The target is a TonB C-terminal domain-containing protein from a Planctomycetaceae bacterium.

Target sequence: MKKVKKQKPGKLTAGIQTRLLQKVQVKYSMDQMPPGVCRYQIDAYVIPPAGASGIPMATIFVLENAITRNPVKDSQMVLNQATGMYSASGFGAPPQSRAKIWGEVTVTWLIPQTEKATSVIQTVP

Starting binder: MTKEEIEELIAEARYLIDYARRMIKILEKSGSDEAKRRIRLLEENLIIDNYVLRHFLEELKKQ

The two are predicted to dock like this:
Amino acid sequence: MKKVKKQKPGKLTAGIQTRLLQKVQVKYSMDQMPPGVCRYQIDAYVIPPAGASGIPMATIFVLENAITRNPVKDSQMVLNQATGMYSASGFGAPPQSRAKIWGEVTVTWLIPQTEKATSVIQTVP
Amino acid sequence: MTKEEIEELIAEARYLIDYARRMIKILEKSGSDEAKRRIRLLEENLIIDNYVLRHFLEELKKQ
């Protein structure tokens, strides 16, 4: 079976296609952090093609006042054995009101195949 | 916070610090404008990560 060459942008519709990168989700919290610090986390299911290897890399974007910052930038994700998801995290300033937050996961398989998946964009209240 | 939660955050901060230091060493060899921009971002991250590390090391002592 041919691997997916390029992941198409998803529609918000029923019948979402099965992908090798799934459920890309970004979370952020100031809970239990020292003042002025927010912890950002990105998670994804990453399902390698049979016999392939690769390291998923993640970036989190925070867009504020037309300026983008990256609390997580091209960071190697690590498999969390308890959840079965790859994760990466980083610390940064808390997001301002109205910030847009999203993440991207990229993996290049040793078999020449690249996949990209993006979380839904979140608007900070 | 439990001791275990504090220890996990300490480990996370240490990992991020070590990662940033390794990436800076690699990028310094390049000298490109993009590498220089990435180094500046990593140095900013190091400031925050060290602040987090110091904070939770103090919290651990209270345990």
């Amino acid at each position: 079976m041919k691997k997916v060459k390029k992941q198409k942008p998803g529609k918000l519709t029923a019948g979402i296609q099965t992908r090798l990168l799934q459920k890309v989700q970004v979370k952020y919290s100031m809970d239990q952090m020292p003042p002025g610090v927010c912890r950002y986390q990105i998670d994804a299911y990453v399902i390698p093609p049979a016999g392939a290897s690769g390291i998923p890399m993640a970036t989190i974007f925070v867009l504020e006042n037309a300026i983008t910052r990256n609390p997580v930038k091209d960071s190697q994700m690590v498999l969390n054995q308890a959840t079965g998801m790859y994760s990466a995290s980083g610390f940064g300033a808390p997001p301002q009101s109205r910030a847009k937050i999203w993440g991207e996961v990229t993996v290049t398989w040793l078999i020449p195949q690249t996949e990209k998946a993006t979380s839904v964009i979140q608007t900070v209240p | 916070m439990t001791k275990e939660e504090i220890e996990e955050l300490i480990a996370e901060a240490r990992y991020l610090i070590d990662y940033a230091r390794r990436m800076i060493k690699i990028l310094e060899k390049s000298g490109s404008d993009e590498a220089k921009r990435r180094i500046r971002l990593l140095e900013e991250n190091l400031i925050i990560d060290n602040y987090v590390l110091r904070h939770f090391l103090e919290e651990l002592k209270k345990q």

All structures and binding effects described here came from computation rather than measurement.

## Round 1: Position 19

Mutating the binder's Tyr19 to Leu was predicted to be neutral, so the starting design remained the running best. Tyr19, on helix 1, had hydrogen-bonded to the backbone of target Asp74, whereas leucine made no lasting contact. That bond apparently contributed little.

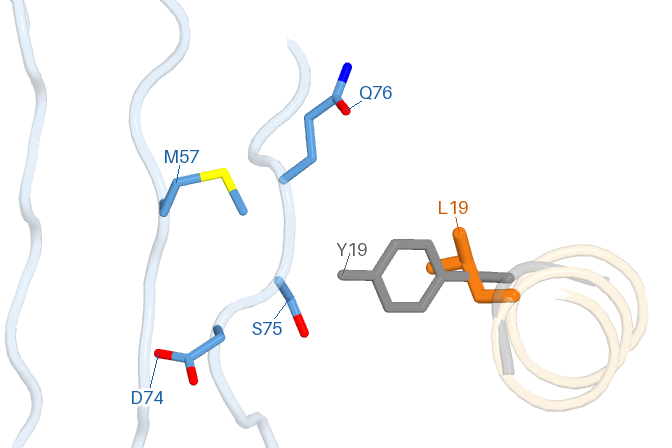
Tyr19 to Leu near target Asp74 and Ser75, with the old side chain gray, the new one orange and target residues blue. Each close-up shows one of several predicted models, with close polar atoms joined by dashes; the text counts only contacts that most of the models share.

## Round 2: Position 15

Tyr15 to Leu left predicted binding about the same and was not kept. This helix 1 tyrosine had only grazed target Gln76, so there was probably little to lose when leucine gave up the contact.

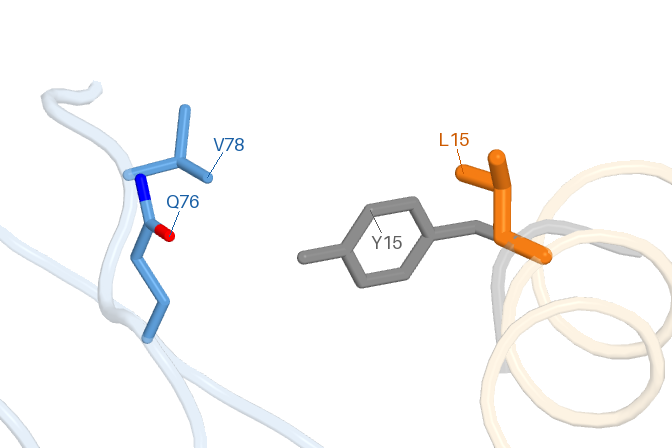
Tyr15 to Leu near target Gln76 and Val78.

## Round 3: Position 41

Leu41 to Met outperformed the starting design in silico and became the running best. Leucine, on helix 2, had no persistent target contact, while the longer, more flexible methionine just reached target Asn70. So faint a contact hardly explained the gain.

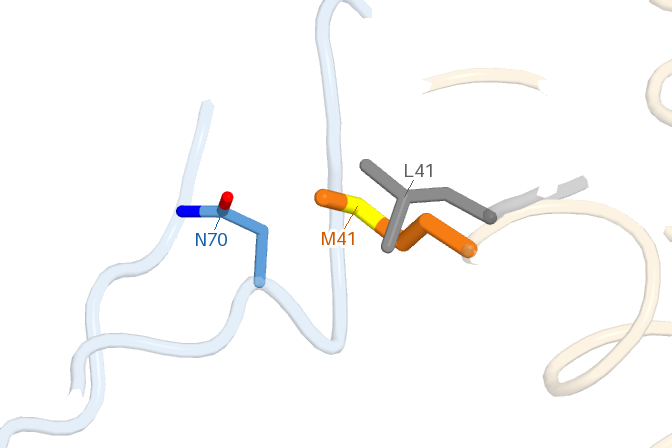
Leu41 to Met beside target Asn70.

## Round 4: Positions 13, 48 and 49

Ala13 to Asn, Ile48 to Ser and Asp49 to Ile together caused a large predicted loss and were discarded. Ile48 had packed against target Phe91 and Gly92, while Ala13 and Asp49 had brushed Phe91. The variant could not be placed reliably on the target, leaving its contacts unknown.

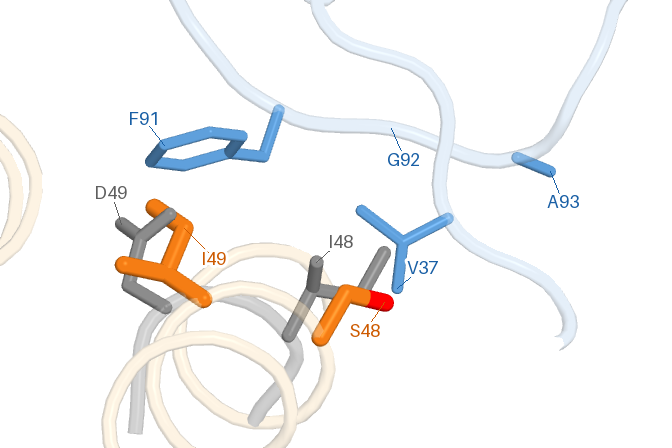
Ile48 to Ser and Asp49 to Ile, overlaid on the earlier pose near target Phe91 and Gly92.

## Round 5: Position 48

With Ile48 to Ser alone, the binder was predicted to bind more weakly, and the running best stood. Serine still met target Phe91 but lost Gly92. A small polar side chain probably covered this exposed strand less well than isoleucine.

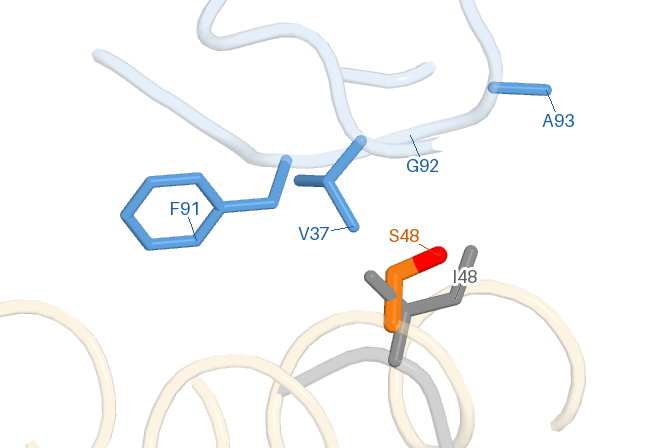
Ile48 to Ser beside target Phe91 and Gly92.

## Round 6: Position 16

Leu16 to Asn was predicted to be deleterious and was dropped. Leucine had packed from helix 1 onto target Phe91, whereas asparagine only skimmed Ser89, Gly90 and Phe91. Binder Glu12 gained contacts with Ser89 and the Gly90 backbone, but these seemingly could not replace a close nonpolar fit against the ring.

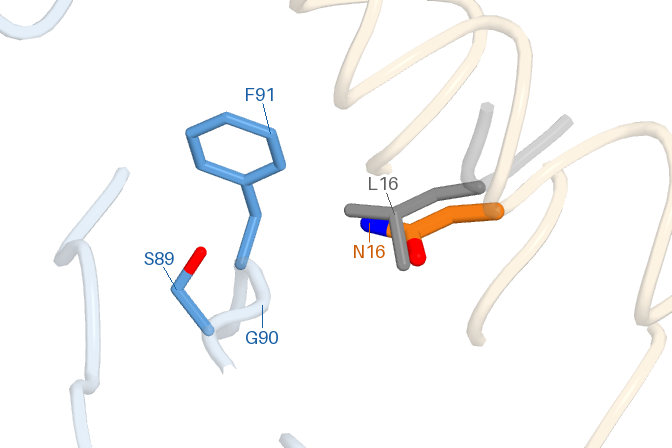
Leu16 to Asn beside target Ser89, Gly90 and Phe91.

## Round 7: Positions 12 and 55

Glu12 to Gln with His55 to Tyr underperformed the running best in silico, and neither was kept. Glutamine still engaged target Ser89 and Phe91, but a hydrogen bond replaced the salt bridge to Arg39. Tyr55 extended histidine's packing on target Pro34 to Pro35. The lost charge was a plausible cause, though it was not tested separately.

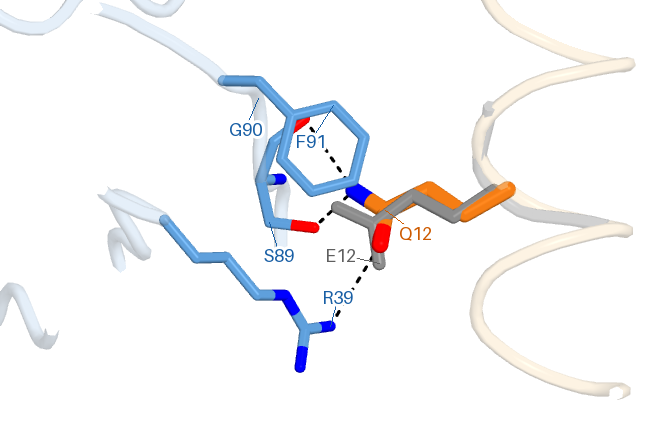
Glu12 to Gln near target Arg39, Ser89 and Phe91.

## Round 8: Position 49

A large predicted loss followed Asp49 to Asn, which was rejected. Both side chains only brushed target Phe91, so the local contacts offered no explanation. Elsewhere, binder Leu9 moved from target Met33 to Arg39, and binder Tyr19 and Arg38 lost their bonds to target Asp74. The aspartate may have helped position the helices indirectly.

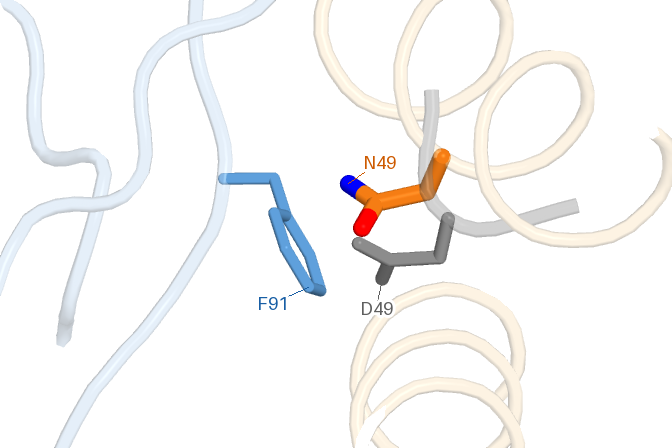
Asp49 to Asn beside target Phe91.

## Round 9: Positions 9, 38 and 55

Combining Leu9 to Tyr, Arg38 to Lys and His55 to Trp gave a predicted gain and a new running best. Tyr9 kept leucine's contact with target Met33 but not Phe91. Lys38 only grazed target Asp74, where arginine had formed a salt bridge. Trp55 covered target Pro35 as well as Pro34, and binder Met41 now packed against target Lys73. Aromatic faces suit proline rings, but no single mutation could be credited.

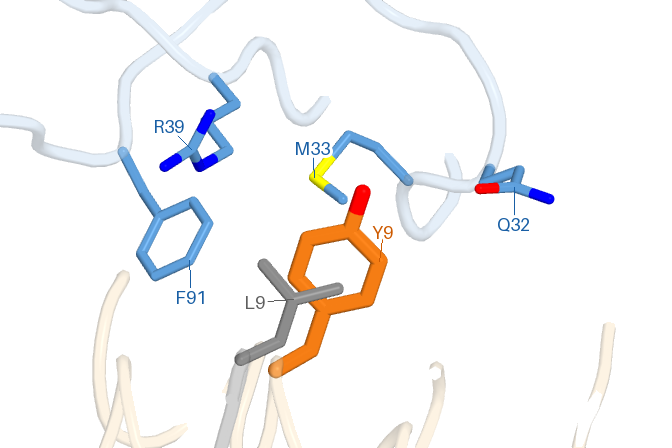
Leu9 to Tyr near target Met33, Arg39 and Phe91.

## Round 10: Positions 5 and 13

The variant carrying Glu5 to Asp and Ala13 to Pro was predicted to bind much more weakly and was set aside. These helix 1 positions lost their light contacts with target Gln32 and Phe91, respectively, and binder Glu12 stopped packing on target Arg39 and Phe91. Proline lacks the backbone hydrogen a helix needs and may have distorted this one, though Asp5 could also have contributed.

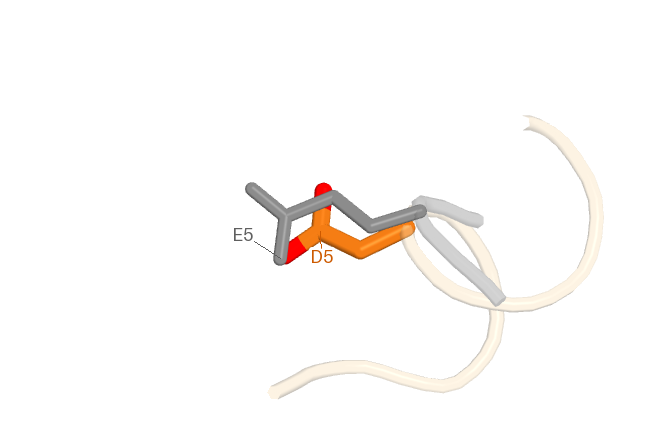
Glu5 to Asp, with the old binder overlaid on the new pose and no target residue close enough to draw.

## Round 11: Positions 9, 51 and 52

Tyr9 to Glu, Tyr51 to Trp and Val52 to Lys were jointly predicted to be strongly deleterious, leaving the running best unchanged. No dependable complex emerged. The original residues had covered target Met33, Pro34, Val37 and Phe91, a nonpolar surface probably ill suited to the new charges. The tryptophan's share was unknown.

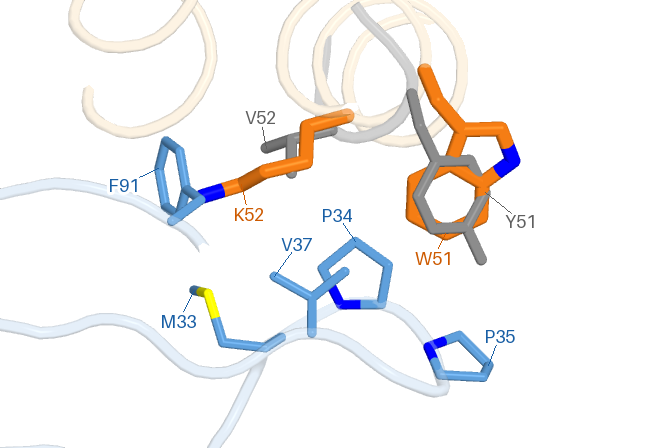
Tyr51 to Trp and Val52 to Lys, overlaid on the earlier pose near target Pro34, Val37 and Phe91.

## Round 12: Positions 48 and 51

Ile48 to Thr with Tyr51 to Ala produced a predicted loss and was not carried forward. Threonine, like serine before it, kept target Phe91 but lost Gly92. Alanine gave up tyrosine's packing on target Pro34 and Val37 and its hydrogen bond to the Pro35 backbone. Either reduction in helix 2's coverage could have mattered.

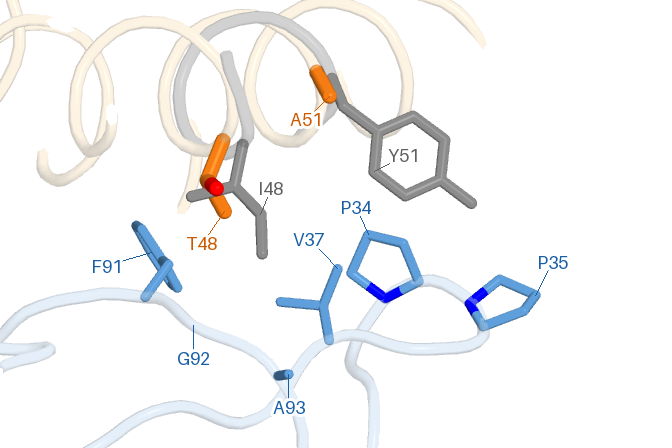
Ile48 to Thr and Tyr51 to Ala near target Pro34, Val37, Phe91 and Gly92.

## Round 13: Positions 26 and 41

With Ile26 to Glu and Met41 to Ser, the binder was predicted to bind more tightly, and this variant became the running best. Neither residue at position 26 held a target contact. Serine kept methionine's contact with target Lys73, and binder Lys38 now packed there too. Polar side chains may have suited these peripheral sites, but their effects were not separated.

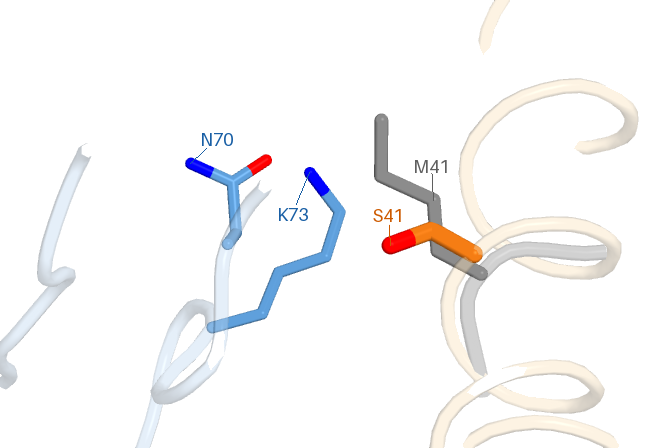
Met41 to Ser near target Asn70 and Lys73.

## Round 14: Positions 39 and 41

Ile39 to Val with Ser41 to Met underperformed in silico and was discarded. Binder position 39 stayed clear of the target, while methionine added packing on target Asn70 to the Lys73 contact. The extra contact did not account for the loss. Serine may have been preferable, or valine, which favors helices less, may have weakened the binder's fold.

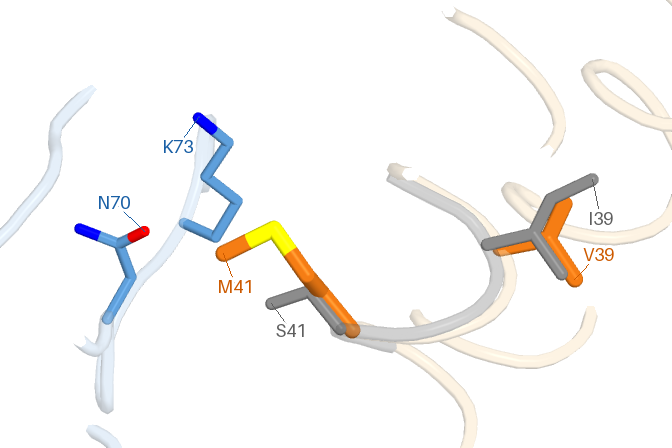
Ser41 to Met and Ile39 to Val, with target Asn70 and Lys73.

## Round 15: Positions 16 and 41

Leu16 to Trp and Ser41 to Ala brought a large predicted loss, so neither was retained. The binder shifted on the target. Trp16 left target Phe91 and only brushed Lys73 and Ser75, while position 41 moved from target Lys73 to Arg69. Tryptophan may have been too bulky for leucine's place, although the pairing left this uncertain.

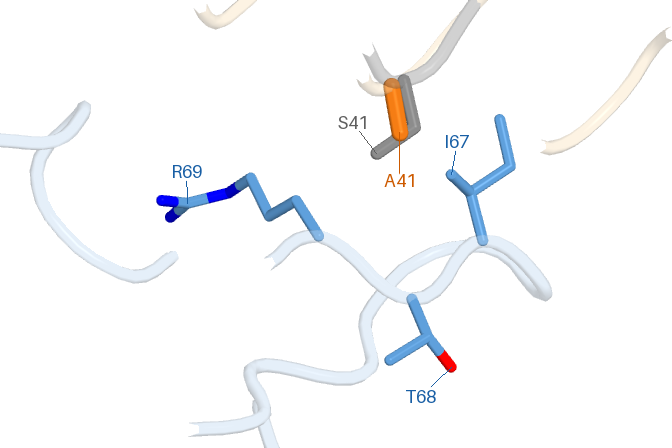
Ser41 to Ala near target Ile67 and Arg69, with the old binder overlaid on the new pose.

## Round 16: Position 13

On its own, Ala13 to Asn was predicted to weaken binding greatly and was dropped. Asparagine still grazed target Phe91, but the binder moved: its Met1, Tyr9 and Glu12 lost their packing on target Gln32, Met33 and Arg39, respectively. Alanine's small size and preference for helices probably helped helix 1 sit properly, which may also bear on rounds 4 and 10.

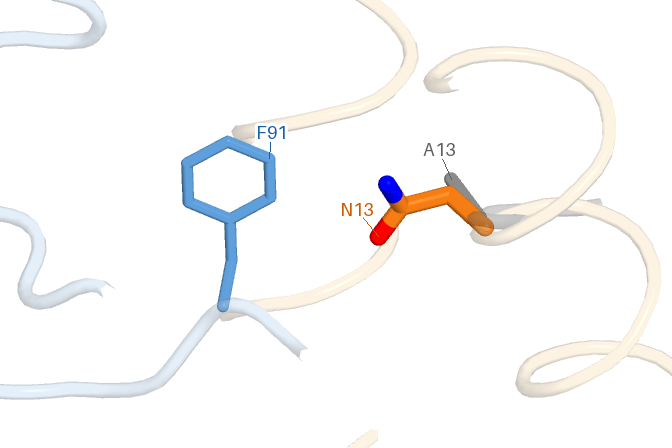
Ala13 to Asn beside target Phe91, with the old binder overlaid on the new pose.

## Round 17: Position 16

Leu16 to Met fell far short of the running best in silico and was not kept. The binder again shifted, and methionine lost target Phe91, only skimming Pro71. With the asparagine and tryptophan variants, this suggested that leucine's shape mattered as well as its hydrophobicity.

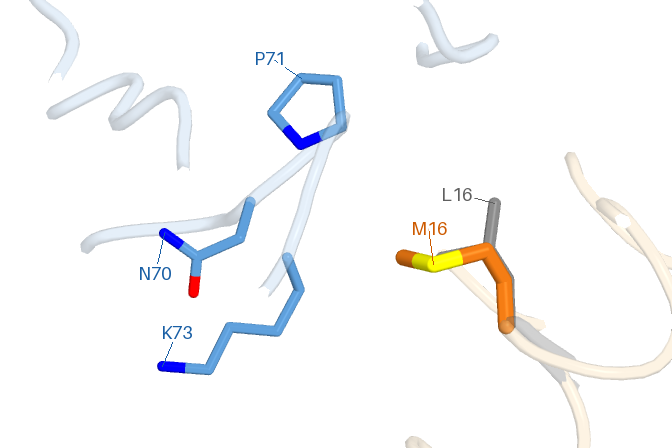
Leu16 to Met near target Pro71 and Lys73, with the old binder overlaid on the new pose.

## The final design

The best design overall came from round 13 and carried Leu9 to Tyr, Ile26 to Glu, Arg38 to Lys, Leu41 to Ser and His55 to Trp. It was predicted to bind much more tightly than the start, with a confidently modelled interface.

Final binder: MTKEEIEEYIAEARYLIDYARRMIKELEKSGSDEAKRKIRSLEENLIIDNYVLRWFLEELKKQ

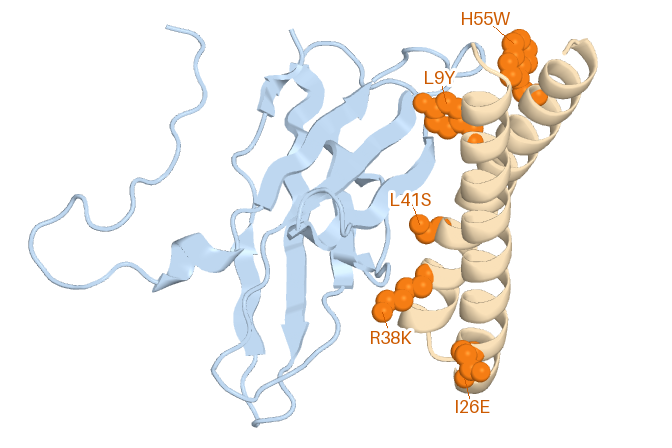
The final complex, with the target pale blue, the binder pale orange and side chains that differ from the start shown as orange spheres.

The predictions favored close nonpolar packing around target Phe91, supplied by binder Leu16, Ile48 and Val52. Beside it they favored a small Ala13 and an acidic Asp49, despite their faint contacts, and probably Glu12 paired with target Arg39. The target's stretch from Met33 to Val37 was covered by binder Tyr9, Tyr51, Trp55 and Phe56, suggesting a preference for aromatic side chains there. Binder Lys38 and Ser41 were accommodated against target Lys73, and positions 15 and 19 each tolerated leucine.

The predictions argued against replacing Leu16, even with methionine, putting asparagine at 13 or 49, and making position 48 small and polar. Proline at 13, charges at 9 and 52, and alanine at 51 also looked worth avoiding, although these were tested only in combinations.